Engineer: The target is the endonuclease domain of the replication-associated protein (Rep) from Mungbean yellow mosaic virus.

Target sequence: AINAKNYFLTYPRCPLTKEDVLEQLLALSTPVNKKFIRVCRELHEDGEPHLHVLLQFEGKLQTKNERFFDLVSPTRSTHYHPNIQAAKSASDVKSYMDKDGDVLDHGSF

Starting minibinder: NPPPPMMDFLQFLKELLQKRVKKSRAKPSLRERIVRFLERADKEAEESGDPELIAEYSQEAMDLLDEIEDEQ

Predicted complex (target, then binder):
Amino acid sequence: AINAKNYFLTYPRCPLTKEDVLEQLLALSTPVNKKFIRVCRELHEDGEPHLHVLLQFEGKLQTKNERFFDLVSPTRSTHYHPNIQAAKSASDVKSYMDKDGDVLDHGSF
Amino acid sequence: NPPPPMMDFLQFLKELLQKRVKKSRAKPSLRERIVRFLERADKEAEESGDPELIAEYSQEAMDLLDEIEDEQ
């Protein structure tokens, strides 16, 4: 279980657009309000797209469900399960994501 | 095989640690802990494909960066 304000999510081999990812994450029902979301899409060396997400809440969110942040394809036939990390220093994670420049932000950091 | 996506993040954090500790007023004990951490991460990251271990090292790196900030 993780209890954190900031989450760094990594979705390997995930072909969703940044806009689809943001829409699905905004639709999640959370007991604390979402403050800031950054979605970064990048192509791996083998041409496979990967997604990174910095998700910041207004307060600590506890999650015991490892599938809570799973995303789905448009037909809902495929689920994309992320690696989930607590990001105590969210600014460093945000700076990491700036390297690629292909980001979509929502909210206020 | 391409490296796991989390390995790139750990390498970024390691480089950031080296850069910030060099510019900081961190105490010798914290500097020593960072050196020892970097040595462990180098040895184990090369042998590990385990995402949980990579995540643990990334978390420790972020904690050390916080300690540098706290000692400013």

Analyst: All structures and binding outcomes here are computed predictions, not measurements.

Engineer: What happens to target engagement with tyrosine in place of both Pro5 and Leu16 in the binder, and threonine in place of Met62?

Analyst: It is predicted to weaken. Neither this variant nor the start can be placed reliably on the target, so contacts offer no explanation. The start remains the parent, the design each step builds on.

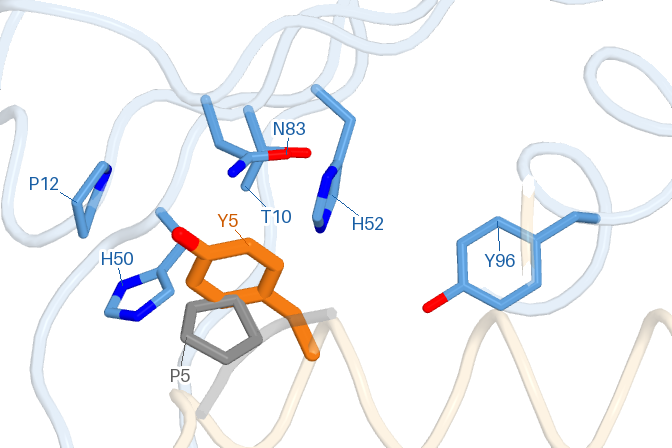
Tyrosine (orange) in place of binder Pro5 (gray), with target residues including His50, His52 and Tyr96 in blue. Here and below, any dashes link polar atoms that lie close in one sampled model; the text follows the consensus of the predictions, so the two can differ.

Engineer: With leucine in place of Met62, does the binder become less sticky?

Analyst: No, it is predicted to be stickier, and becomes the parent. A credible pose appears, with Leu62 in helix 3 grazing target Gln85, Ala86 and Val93. Leucine's shorter, less flexible side chain may fit this spot better.

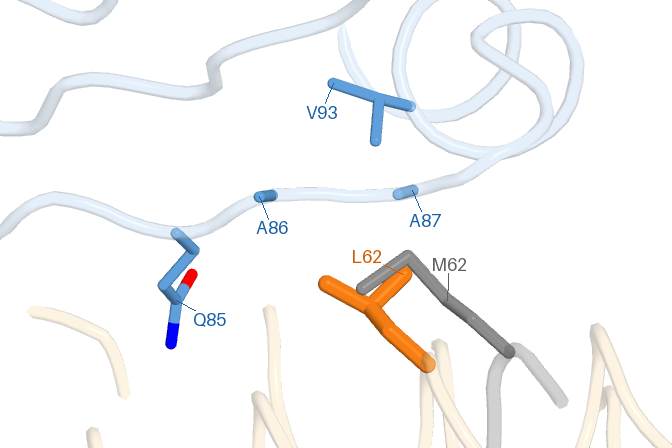
Leucine in place of binder Met62, with target Gln85, Ala86, Ala87 and Val93.

Engineer: Good or bad for binding: asparagine in place of Pro2, tryptophan in place of Phe9 and arginine in place of Phe12?

Analyst: Very bad, by prediction. In the parent's helix 1, Pro2 rests on target Asp46, Phe9 on target Phe8 and Tyr96, and Phe12 on that same tyrosine. The variant has no dependable pose. Extra bulk or charge may disrupt the aromatic cluster.

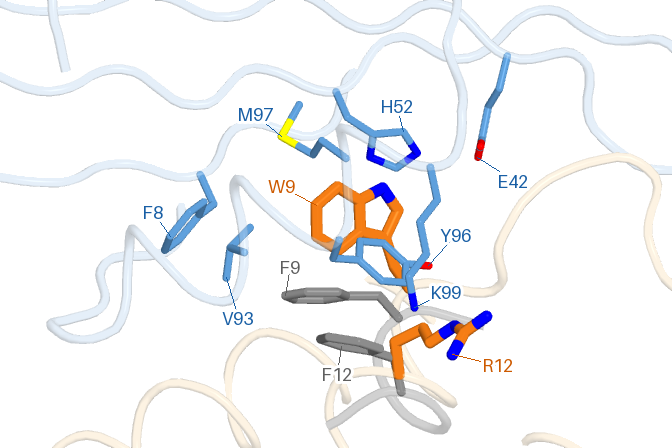
Tryptophan and arginine in place of binder Phe9 and Phe12, with target residues including Phe8 and Tyr96.

Engineer: True or false: tyrosine in place of Phe12, with alanine in place of both Glu47 and Glu71, weakens binding.

Analyst: False, predicted binding strengthens, and all three swaps carry forward. Tyr12 keeps the contact with target Tyr96, while also lying against target Asp92 and hydrogen-bonding to its backbone. Binder positions 47 and 71 make no lasting contact before or after, so the new hydroxyl is the likeliest cause, though it isn't isolated.

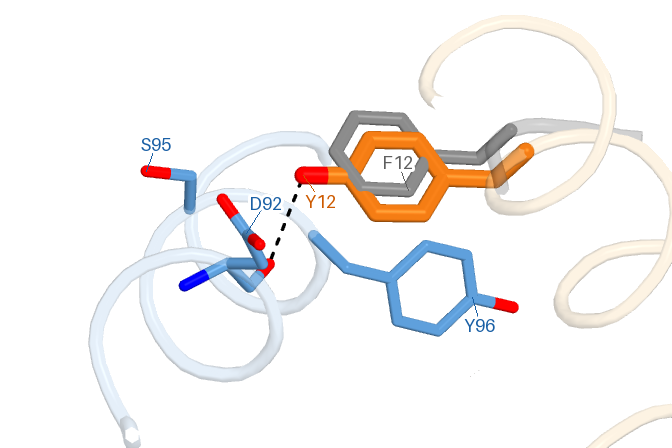
Tyrosine in place of binder Phe12, with target Asp92, Ser95 and Tyr96.

Engineer: Predict the consequence of phenylalanine in place of Tyr12, glutamate in place of Pro51 and arginine in place of Glu56.

Analyst: Weaker engagement is expected, so the parent stays. Phe12 still meets target Tyr96 but loses the bond to target Asp92, consistent with the hydroxyl mattering. In helix 3, Glu51 newly brushes target Arg13 and position 56 stays out of contact; either could also contribute.

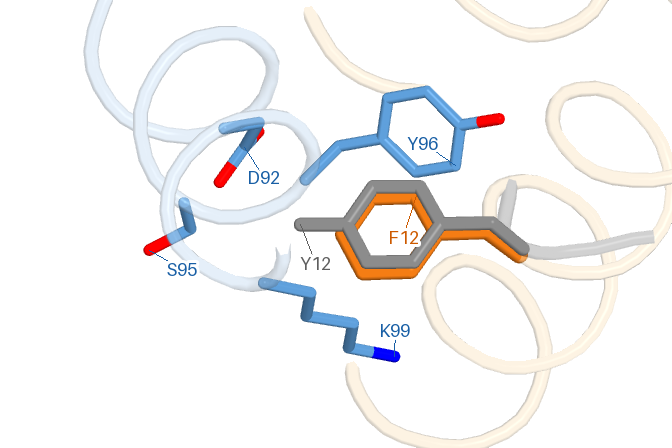
Phenylalanine in place of binder Tyr12, with target residues including Asp92 and Tyr96.

Engineer: Is the binder less sticky with leucine in place of Pro3, asparagine in place of Ala55 and glutamate in place of Asp66?

Analyst: Yes, much less in the prediction. Leu3 loses proline's contacts with target His44 and Glu45. The longer Glu66 only skims target Lys88, whose backbone Asp66 hydrogen-bonds. Asn55 bonds to target Ile84 and Gln85, where alanine's backbone bonds only to Gln85, but that apparently cannot compensate.

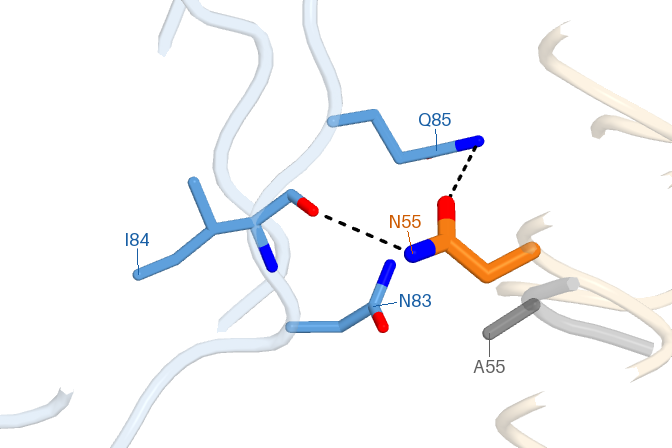
Asparagine in place of binder Ala55, with target Asn83, Ile84 and Gln85.

Engineer: Good or bad: leucine in place of Asp8, aspartate in place of Phe9 and valine in place of Tyr12?

Analyst: Very bad for modelled binding, and the pose becomes uncertain. The parent's Asp8 only grazes target Tyr96, but Phe9 and Tyr12 both press against it. Removing both rings and putting a charge beside the target's aromatic patch plausibly explains the loss.

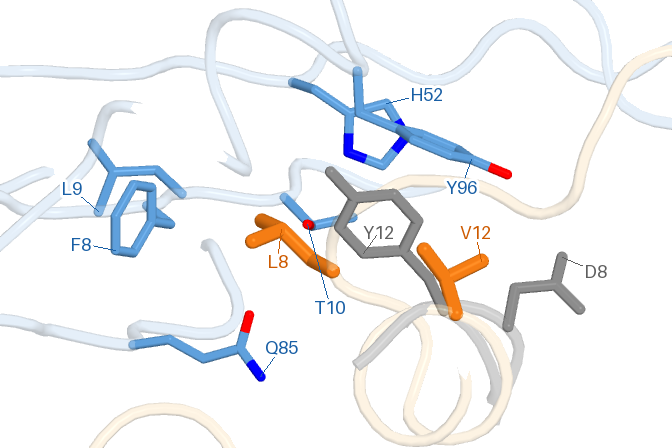
Leucine and valine in place of binder Asp8 and Tyr12, the parent overlaid on the new pose, with target residues including Phe8 and Tyr96.

Engineer: True or false: binding weakens with lysine in place of Arg20, glutamate in place of Leu62 and aspartate in place of Glu69.

Analyst: True, it is predicted to be far weaker, with no reliable placement. In the parent, Arg20 forms a salt bridge with target Asp92, Leu62 skims target Gln85 through Ala87, and Glu69 brushes target Ser89. A carboxylate in leucine's place may be costly to shield from water, but the swaps aren't separated.

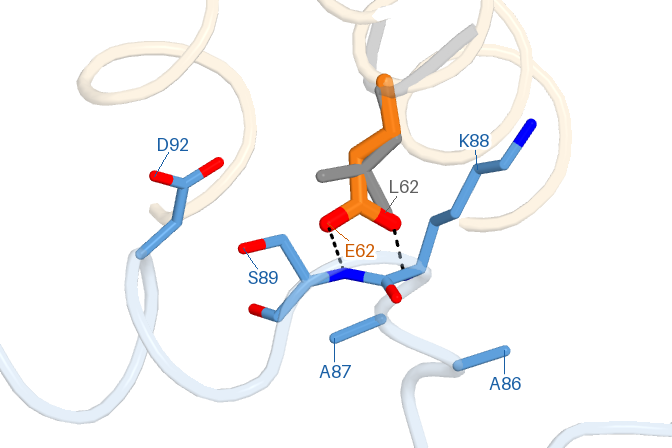
Glutamate in place of binder Leu62, the parent overlaid on the new pose, with target residues including Ala86, Ala87 and Lys88.

Engineer: What follows from phenylalanine in place of Pro3, asparagine in place of Gln11 and aspartate in place of Glu69?

Analyst: Slightly stronger predicted engagement, making this the parent. The swapped residues' contacts don't explain it: Phe3 loses proline's hold on target His44 and Glu45, position 11 stays uninvolved, and Asp69 approaches the like charge of target Asp92. Elsewhere, binder Pro4 gains contact with target His44, and binder Phe9 with target Gln85.

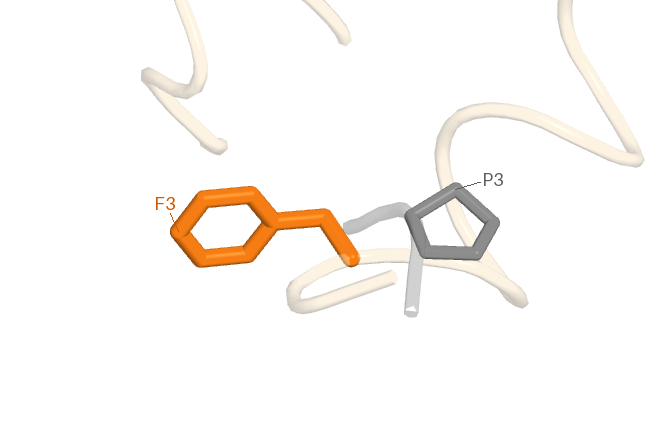
Phenylalanine in place of binder Pro3, the parent overlaid on the new pose, with no target residue near enough to show.

Engineer: Does stickiness drop with tyrosine in place of Asp8, arginine in place of Leu65 and glutamate in place of Asp70?

Analyst: Yes, the predicted drop is large, and no trustworthy pose remains. The parent's Asp70 forms a salt bridge with target Lys88, while its Asp8 and Leu65 lightly touch target Tyr96 and Asp92, respectively. Any of the swaps could be responsible.

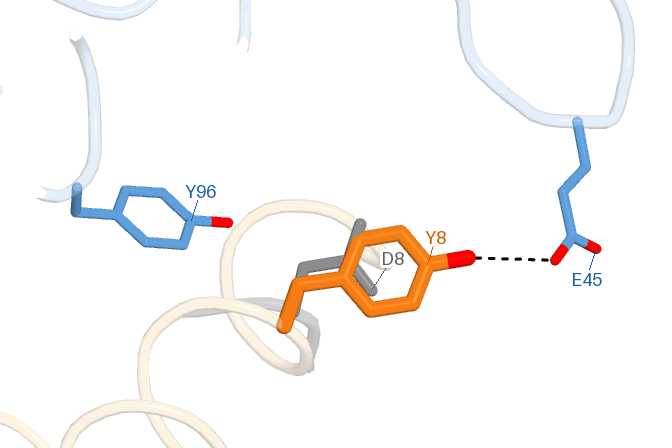
Tyrosine in place of binder Asp8, with target Glu45 and Tyr96.

Engineer: Good or bad: leucine in place of Tyr12, histidine in place of Ala55 and phenylalanine in place of Leu62?

Analyst: Very bad, as computed. Phe62 sits more firmly on the target than leucine, reaching its Phe8, and His55 adds a hydrogen bond to target Asn83. But Leu12 loses target Asp92, and binder Phe9 comes off target Tyr96. Added contacts on helix 3 seemingly cannot replace those on helix 1.

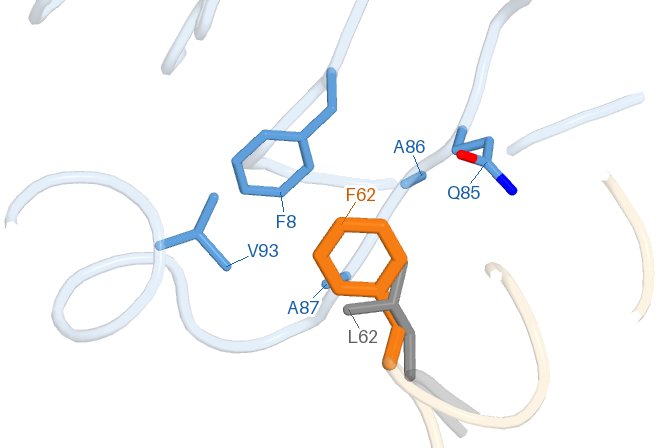
Phenylalanine in place of binder Leu62, with target residues including Phe8, Gln85 and Val93.

Engineer: True or false: serine in place of Met6, glutamine in place of Ser58 and tyrosine in place of Asp66 make a weaker binder.

Analyst: True, far weaker by prediction, and the pose shifts. Small, polar Ser6 gives up methionine's packing against target Thr10 and Asn83. Tyr66 still leans on target Lys88 but loses the bond to its backbone. Gln58 turns a light touch on target Gln85 into a hydrogen bond, without rescuing the step.

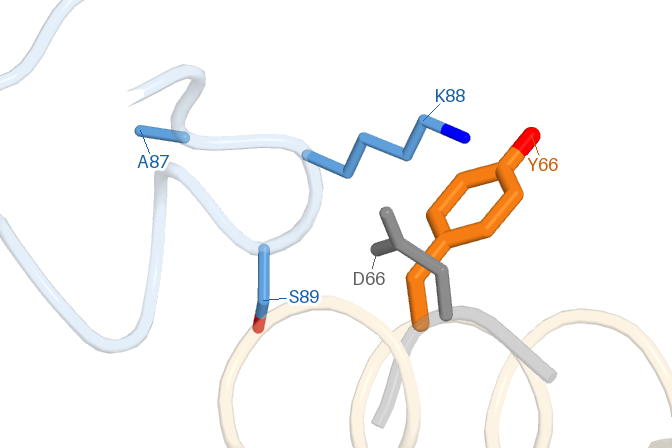
Tyrosine in place of binder Asp66, with target Ala87, Lys88 and Ser89.

Engineer: Predict the effect of methionine in place of Asp8.

Analyst: Engagement is expected to weaken. Aspartate grazes target Tyr96, and methionine adds only glancing contacts with target Glu42 and Lys99. Farther away, binder Asp66 loses its bond to target Lys88, yet other hydrogen bonds form, so the contacts give no clear cause.

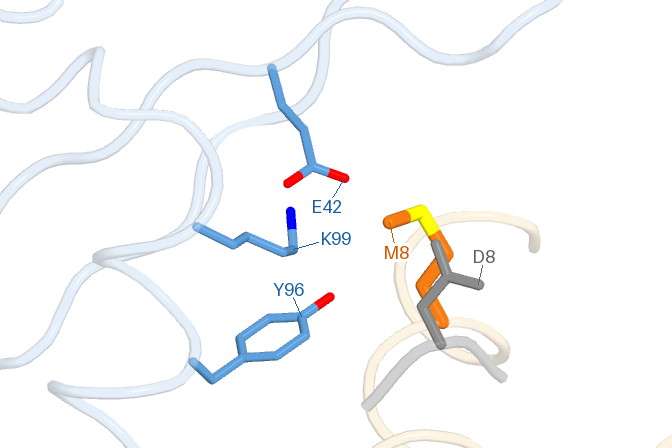
Methionine in place of binder Asp8, with target Glu42, Tyr96 and Lys99.

Engineer: Is the binder less sticky with serine in place of Pro4 and tryptophan in place of both Tyr12 and Gln59?

Analyst: Yes, predicted to be far less sticky, with its placement unresolved. The parent's Pro4 rests on target His44, and its Tyr12 and Gln59 bond to the target backbone at Asp92 and Ala86. Bulky indole rings may not fit those close approaches.

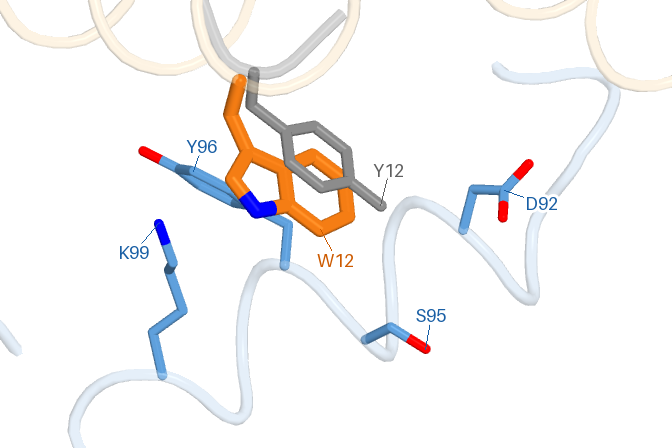
Tryptophan in place of binder Tyr12, with target residues including Asp92 and Tyr96.

Engineer: Good or bad: tyrosine in place of both Pro4 and Asp66, with methionine in place of Tyr12?

Analyst: Very bad for predicted binding. Tyr4, Met12 and Tyr66 keep contact with target His44, Tyr96 and Lys88, respectively, but the bonds to the target backbone at Asp92 and Lys88 vanish. The pose moves, and binder Phe9 leaves target Tyr96. Those bonds may help hold the helices in register.

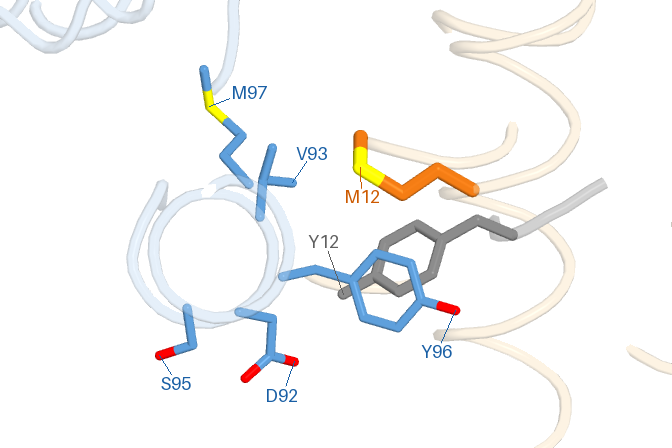
Methionine in place of binder Tyr12, with target residues including Asp92, Val93 and Tyr96.

Engineer: True or false: isoleucine in place of Phe3, aspartate in place of Pro5 and arginine in place of Asp8 weaken binding.

Analyst: False, modelled binding strengthens, and this becomes the parent. Where proline meets only target His50, Asp5 also contacts target His44 and hydrogen-bonds to target His52, despite the target's nearby Glu42. Arg8 brushes that glutamate as well as target Tyr96 and may ease the repulsion, while position 3 stays out of contact. Binder Phe9 gains a backbone bond to Tyr96, though binder Met6 loses its packing. No swap can be credited alone.

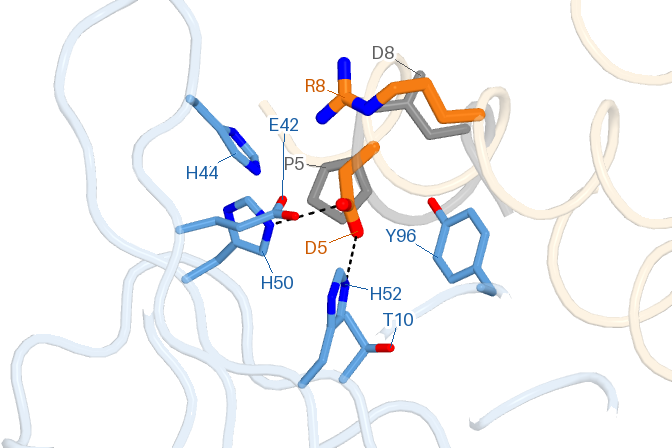
Aspartate and arginine in place of binder Pro5 and Asp8, with target residues including Glu42, His44, His50 and His52.

Engineer: What happens to engagement with lysine in place of Asn1, arginine in place of Asp5 and glutamate in place of Asp66?

Analyst: It is predicted to fall sharply. Arg5 forms salt bridges with target Glu42 and Glu45 but abandons target His50 and His52. Lys1 loses the backbone bond to target His44, and binder Phe9 its bond to target Tyr96. Glu66 keeps the bond to target Lys88, so the trouble may lie near the binder's N-terminus.

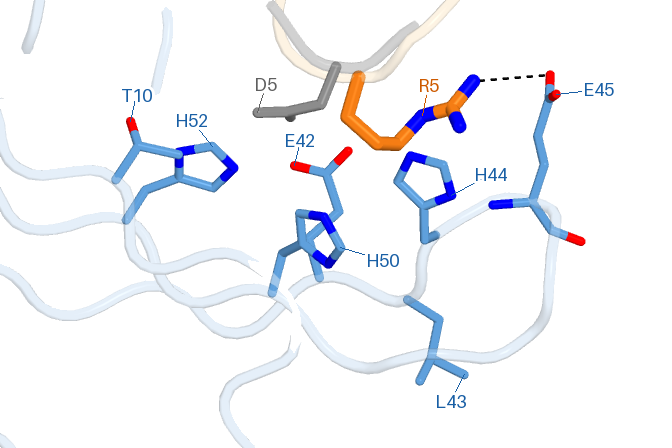
Arginine in place of binder Asp5, with target residues including Glu42, Glu45, His50 and His52.

Engineer: With lysine in place of Arg20, does the binder become less sticky?

Analyst: Yes, less sticky as modelled. Both side chains form a salt bridge with target Asp92, so charge alone seems insufficient. Binder Phe9 loses its backbone bond to target Tyr96, suggesting that arginine's reach and broad guanidinium group position helix 1 better.

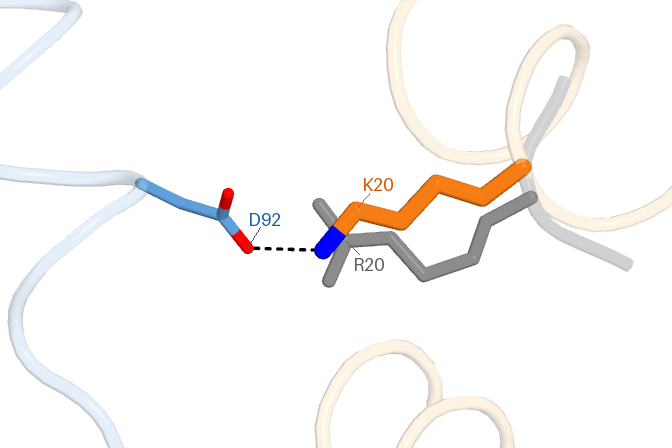
Lysine in place of binder Arg20, with target Asp92.

Engineer: Which design is best overall?

Analyst: The parent carrying Ile3, Asp5, Arg8, Asn11, Tyr12, Ala47, Leu62, Asp69 and Ala71. Its predicted binding is far better than the start's, with moderate confidence in the interface.

Its sequence: NPIPDMMRFLNYLKELLQKRVKKSRAKPSLRERIVRFLERADKEAEASGDPELIAEYSQEALDLLDEIDDAQ

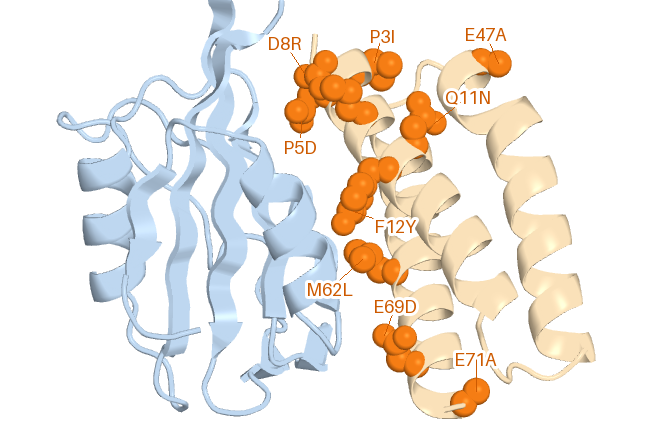
The final complex, with the target pale blue, the binder pale orange and side chains that differ from the start as orange spheres.

Engineer: What does this target want from a binder?

Analyst: On binder helix 1, the predictions favor aromatic Phe9 against target Phe8 and Tyr96, Tyr12 offering a ring to Tyr96 and a hydroxyl to target Asp92, and Leu16 and Arg20 meeting that same aspartate. They also favor a short acid at binder position 5 among the target's histidines, at least alongside Arg8.

On helix 3, they favor a moderate-sized hydrophobic residue, leucine, at 62. Around it, small Ala55, polar Gln59 and acidic Asp66 hydrogen-bond to target Gln85, Ala86 and Lys88, and binder Asp70 pairs with that lysine's charge.

They disfavor lysine at binder position 20 and methionine at 8. Replacing Phe9, Tyr12 or Asp66, or putting a charge at 62, also looks risky, though that evidence comes from combined swaps. New salt bridges or extra packing need not improve predicted binding when they come at the cost of the aromatic cluster or the backbone hydrogen bonds.